The target was the Yersinia fimbrial protein MyfA: MNMKKFVKKPLAIAVLMLASGGMVNMVHAEPTVINSKDISATKTVKEGGSFSVEFKATENEIVSGKLDADTPAFHLVMSDSGEHKGWNVRPTGASEGGQMVSADGTRVDLHTNELSWDNDHWWIDDGSERVEATFFLAAGDEVKAGEYQFTGRVEEYVE

The starting antibody Fv, numbered sequentially along each chain, was: VH: EVQLLESGGGLVQPGGSLRLSCAASGFTFSKHIMAWVRQAPGKGLEWVSRIRGSSGFTHYADSVKGRFTISRDNSKNTLYLQMNSLRAEDTAVYYCAGLAGPSDRGIRGPPYNFFAHWGQGTLVTVSS VL: DIQMTQSPSSLSASVGDRVTITCRASQSISYYLAWYQQKPGKAPKLLIYKASYLATGVPSRFSGSGSGTEFSLTISGLQPDDFATYYCQQSNSLPWTFGQGTKVEIK

Binding was never measured; all structures and outcomes here were computed predictions.

## Round 1

Heavy Arg52, which hydrogen-bonded to target Asn88, His121 and Tyr157, salt-bridged Asp118 and lay against Trp123, was swapped to Trp. So edited, the binder was predicted to bind far less strongly. No reliable pose emerged, probably because an indole could not sustain arginine's charged network.

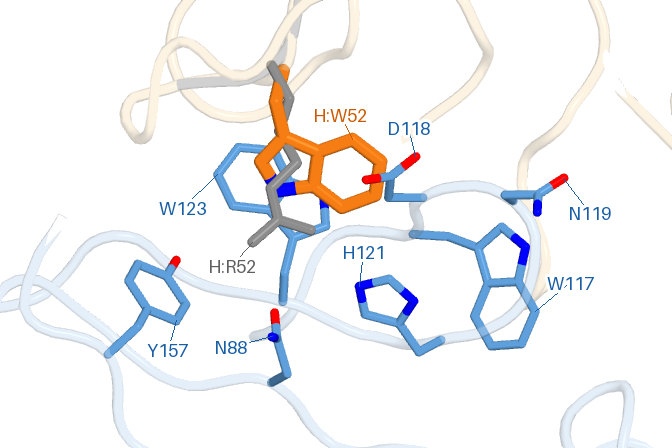
Heavy Arg52 (gray) to Trp (orange), overlaid on the earlier pose, with target residues (blue) including Asn88, Asp118 and His121. Throughout, dashed lines are the polar contacts of just the one model drawn; some don't hold up in repeat predictions, and the text doesn't count them.

## Round 2

The swaps were heavy Ile33 to Glu, Arg108 to Tyr, Gly109 to Leu and Pro110 to His. The originals had contacted, respectively, target Asp118; Ala139 and Asp141; His111; and Trp117 and Trp122. The variant was expected to fall far short of the incumbent. It could not be placed confidently; repulsion between heavy Glu33 and target Asp118 was one possible cause.

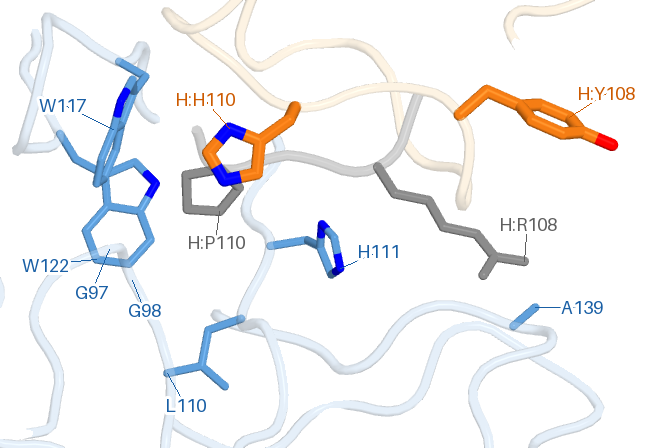
Heavy Pro110 to His and Arg108 to Tyr, overlaid on the earlier pose, with target Trp117, Trp122 and Ala139.

## Round 3

Heavy Arg52, the salt-bridge partner of target Asp118, was swapped to Thr. The predicted effect on binding was a large reduction. The pose was again uncertain. With both bulky and small replacements failing, arginine's charge and reach seemed to matter.

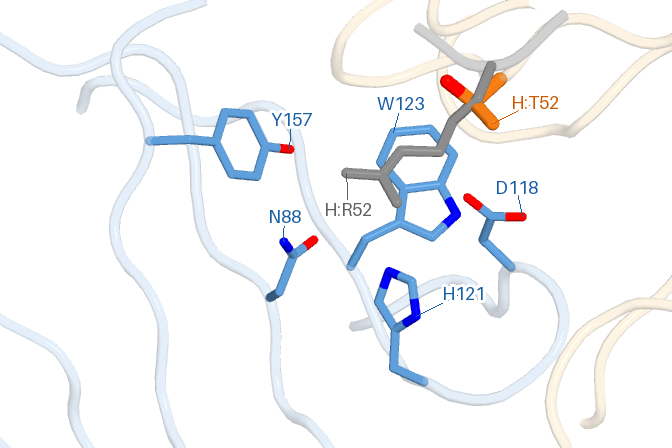
Heavy Arg52 to Thr, overlaid on the earlier pose, with target Asn88, Asp118 and Trp123.

## Round 4

This round combined heavy Gly106 to Lys, Arg108 to Ile, Pro111 to Gly and Tyr112 to Ala. The glycine had lacked stable contacts, the arginine had bonded to target Ala139 and Asp141, and the other two had rested on target Trp117. Computationally, the variant bound far more favorably, and it became the incumbent.

The pose shifted. Heavy Ile108 hydrogen-bonded through its backbone to target Thr112 and Trp122 and packed against Ser116 and Trp117. Heavy Ala112 still met that tryptophan, while heavy Lys106 and Gly111 only grazed the target. Heavy Ile33, Ser54 and Pro102 gained contacts, though light Lys50 lost its salt bridge to target Asp109. Smaller residues may have let the loop reseat, but no swap was isolated.

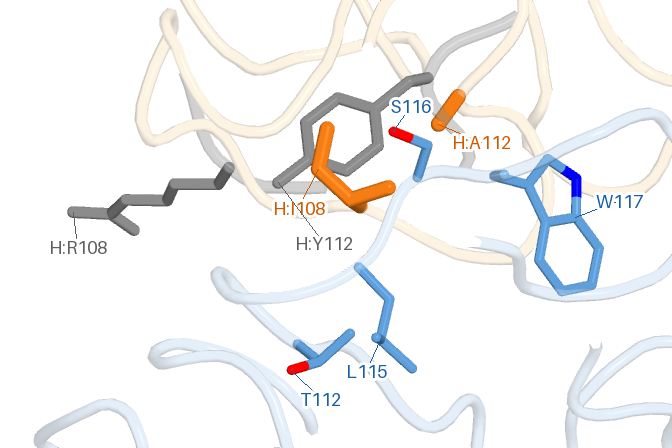
Heavy Arg108 to Ile and Tyr112 to Ala, with the old binder overlaid on the new pose, near target Thr112, Ser116 and Trp117.

## Round 5

Heavy Pro102, which lay against target Leu115 and Ser116, was swapped to Lys. The edited binder was predicted to bind much less strongly. Lysine met target Glu114 instead, and heavy Asn113 lost its hydrogen bond to target Trp117. Proline's compact ring had probably braced the loop.

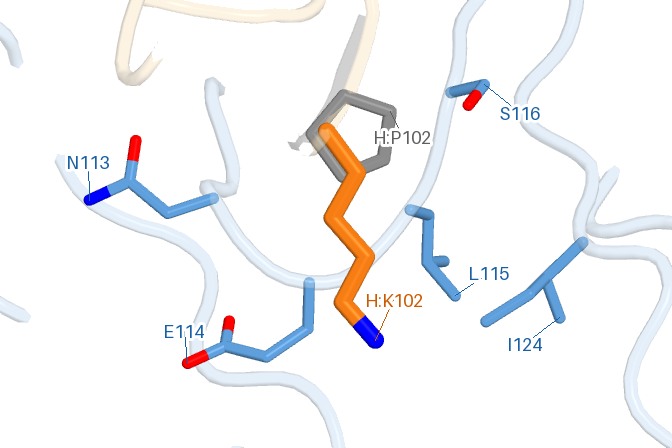
Heavy Pro102 to Lys, with target Glu114, Leu115 and Ser116.

## Round 6

Heavy Arg52 to Pro accompanied heavy Ser54 to Gly. The arginine had held its network around target Asp118, and the serine had hydrogen-bonded to target Asp125. Given these swaps, binding was expected to fall well below the incumbent's. No dependable pose resulted, as with the earlier losses of this arginine.

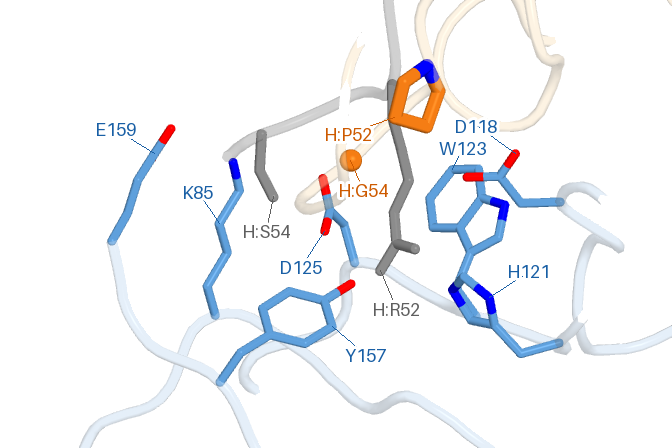
Heavy Arg52 to Pro and Ser54 to Gly, with target Asp118, Trp123 and Asp125.

## Round 7

The swaps were heavy Ile107 to Ser and light Leu94 to Asn. The isoleucine had touched target His111 and Ala138, and the leucine target Asn119. The modelled effect on binding was an improvement, and both swaps were kept.

Heavy Ser107 made backbone hydrogen bonds to target His111 and Asn113 and nestled against Phe136. Light Asn94 retained a backbone bond to target Asn119. The smaller serine perhaps let the main chain approach, although the two contributions were not separated.

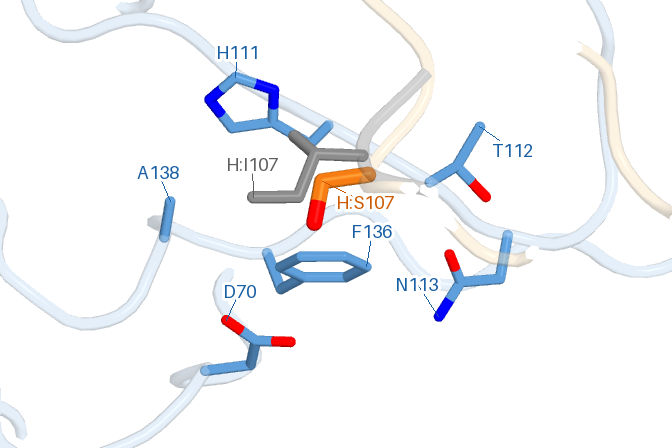
Heavy Ile107 to Ser, with target His111, Asn113 and Phe136.

## Round 8

Heavy Ala112, by then only brushing target Trp117, was swapped to Asp. Computationally, the variant bound far less favorably than the incumbent. The local contact stayed marginal while others rearranged, heavy Lys31 losing target Ile124 and Asp126. A carboxylate was plausibly costly to desolvate beside the indole.

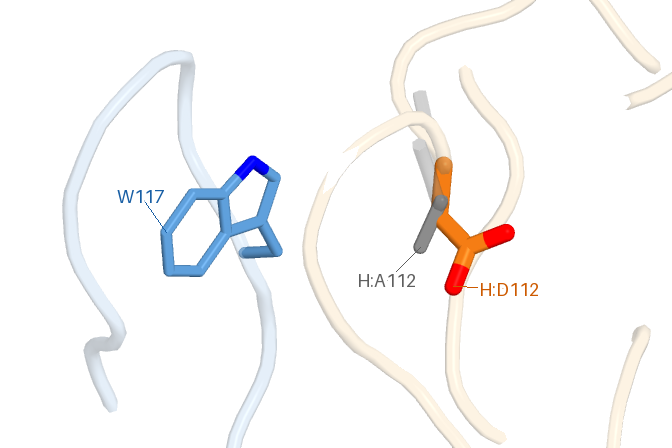
Heavy Ala112 to Asp, with target Trp117.

## Round 9

Heavy Ile108 to Pro, Gly109 to Leu and Asn113 to Ser joined light Tyr32 to Gly. The isoleucine had bonded to target Thr112 and Trp122, the asparagine to target Trp117 and Asn119, and the tyrosine to target Asp109; the glycine had made only glancing contacts. The variant was expected to trail the incumbent by a wide margin.

Heavy Ser113 kept its hydrogen bonds, but the other three largely disengaged. Proline lacks an amide hydrogen, which may have broken the backbone pairing with target Thr112.

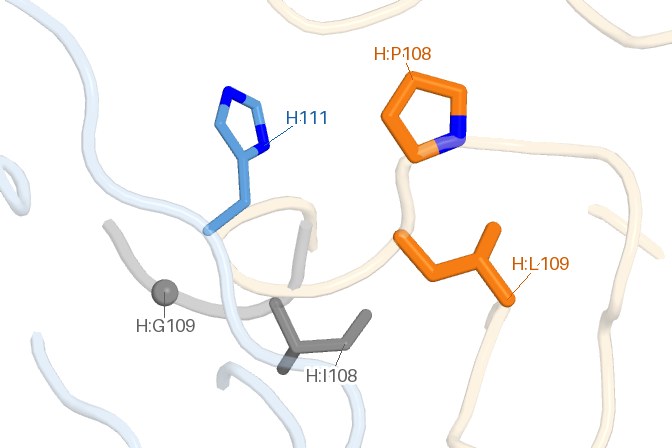
Heavy Ile108 to Pro and Gly109 to Leu, with the old binder overlaid on the new pose, near target His111.

## Round 10

Heavy Arg52 to Pro and Pro110 to Gly were combined with light Tyr31 to Arg and Asn94 to Tyr. The originals had engaged, respectively, the target's Asp118 patch; Gly98, Asp109 and Trp117; Asp109; and Asn119. Judged against the incumbent, the predicted effect was a steep reduction in binding. No pose was trustworthy, and losing heavy Arg52 may alone have sufficed.

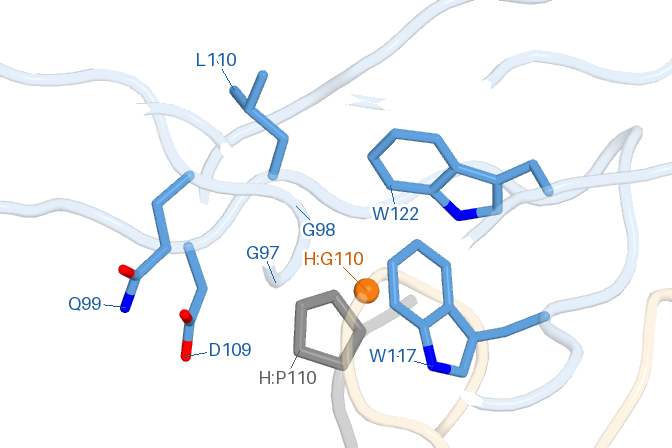
Heavy Pro110 to Gly, with target Gly98, Asp109 and Trp117.

## Round 11

Heavy Ile108, whose side chain lay on target Ser116 and Trp117, was swapped to Met. Computationally, this binder compared favorably with the incumbent, and replaced it. Methionine preserved the backbone bonds to target Thr112 and Trp122 and packed against Leu115 and Ser116, although heavy Ser107 lost its bond to target His111. An unbranched, flexible hydrophobic chain probably fitted better beside the leucine.

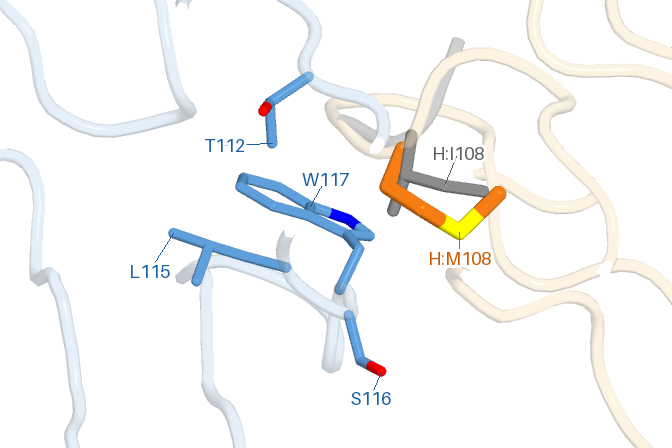
Heavy Ile108 to Met, with target Thr112, Leu115 and Ser116.

## Round 12

Heavy Ser30 to Asn was paired with light Tyr31 to Val. The serine had skimmed target Trp123 and Asp125, and the tyrosine had hydrogen-bonded to target Asp109. So edited, the binder was predicted to bind about as strongly, and the incumbent stayed. Heavy Asn30 remained peripheral and light Val31 lost contact, suggesting that the tyrosine's bond was dispensable.

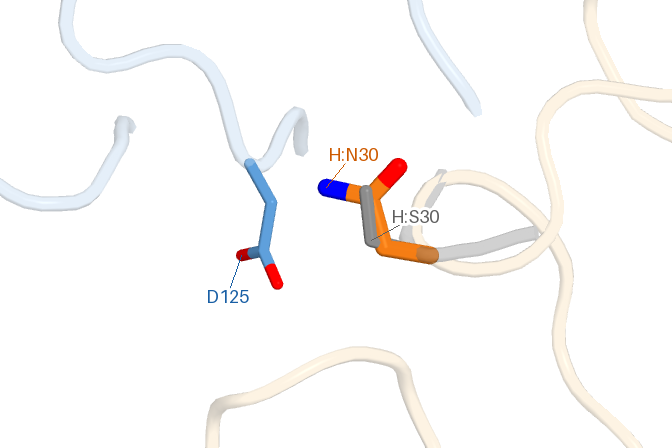
Heavy Ser30 to Asn, with target Asp125.

## Round 13

The swaps were heavy Ile33 to Val and Gly111 to Asn. The isoleucine had rested on target Asp118 and Trp123, and the glycine had grazed target Trp117. The variant was expected to fall far short of the incumbent.

Valine kept both partners and asparagine made only faint contacts, but heavy Arg52 lost its salt bridge to target Asp118. Either swap could have nudged the interface out of alignment.

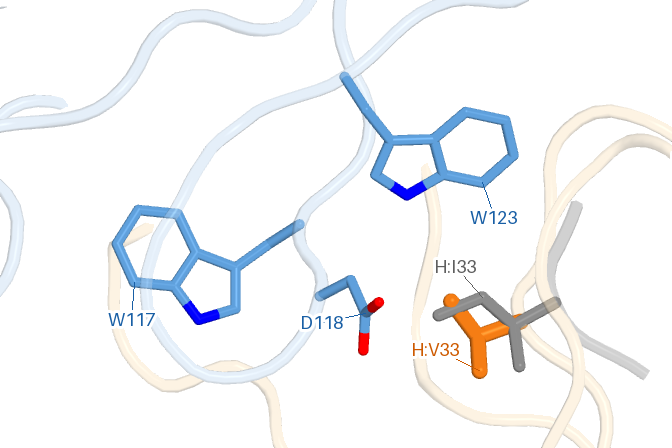
Heavy Ile33 to Val, with target Trp117, Asp118 and Trp123.

## Round 14

Heavy Gly53 to Asp, Pro102 to Phe and Met108 to Tyr joined light Lys50 to Arg. The glycine had bordered target Trp123 and Asp125, the proline and methionine had both met target Leu115 and Ser116, and the lysine had bonded to target His111. The computed effect on binding was a large reduction.

Heavy Asp53 salt-bridged target Lys85 but sat near the like-charged Asp125, and heavy Phe102 lost contact. Heavy Tyr108 kept the backbone bonds, while light Arg50 paired with target Asp109 and Asp141. Repulsion and the lost proline packing may have outweighed the new salt bridges.

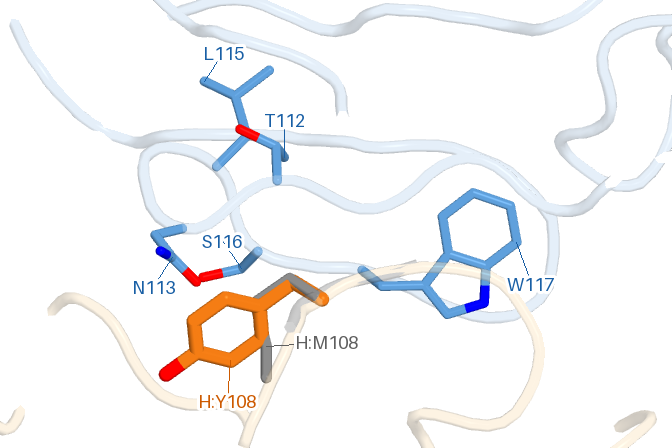
Heavy Met108 to Tyr, with target Thr112, Asn113 and Leu115.

## Round 15

Heavy Met108, packed against target Leu115 and Ser116, was swapped to Asn. Computationally, the variant bound less favorably than the incumbent. Asparagine kept those contacts and added hydrogen bonds to the backbone of target Thr112 and Leu115, so the contacts did not explain the decline. Burying a polar amide may have cost more than those bonds repaid.

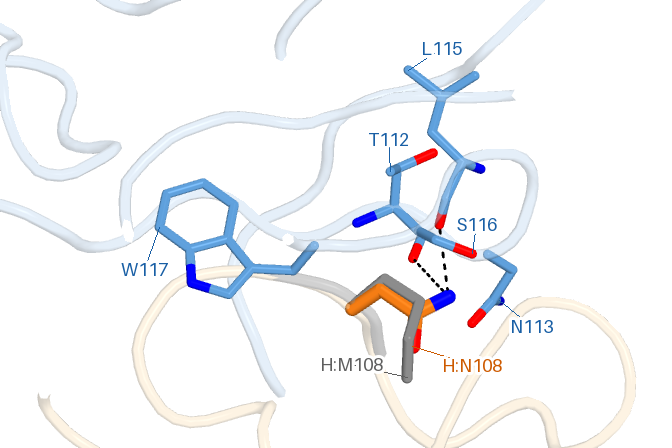
Heavy Met108 to Asn, with target Thr112, Leu115 and Ser116.

## Final design

The best design came from round 11 and was predicted to bind far better than the start. It carried heavy Gly106 to Lys, Ile107 to Ser, Arg108 to Met, Pro111 to Gly and Tyr112 to Ala, plus light Leu94 to Asn.

Its sequence was: VH: EVQLLESGGGLVQPGGSLRLSCAASGFTFSKHIMAWVRQAPGKGLEWVSRIRGSSGFTHYADSVKGRFTISRDNSKNTLYLQMNSLRAEDTAVYYCAGLAGPSDRKSMGPGANFFAHWGQGTLVTVSS VL: DIQMTQSPSSLSASVGDRVTITCRASQSISYYLAWYQQKPGKAPKLLIYKASYLATGVPSRFSGSGSGTEFSLTISGLQPDDFATYYCQQSNSNPWTFGQGTKVEIK

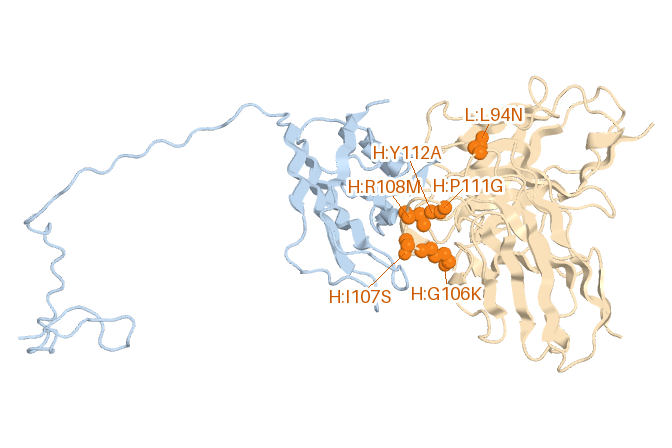
The final complex, with the target pale blue, the binder pale orange and side chains differing from the start as orange spheres.

## What the predictions favored

The predictions favored arginine at heavy 52, pairing with target Asp118 alongside heavy Arg50 and flanked by heavy Ile33. They also favored a third heavy-chain loop lying close along target His111 to Trp117, with proline at heavy 102 and, at heavy 108, a flexible hydrophobic side chain on a backbone free to pair with target Thr112. Small, uncharged residues were preferred at heavy 107, 111 and 112, though each arrived alongside other swaps. Heavy 30 and light 31 appeared tolerant.

Single swaps argued against replacing heavy Arg52, and against lysine at heavy 102, aspartate at heavy 112 or asparagine at heavy 108. Combined swaps cautioned, less certainly, against proline at heavy 108 and acidic residues near target Asp118 or Asp125. Extra hydrogen bonds or salt bridges did not by themselves ensure stronger predicted binding.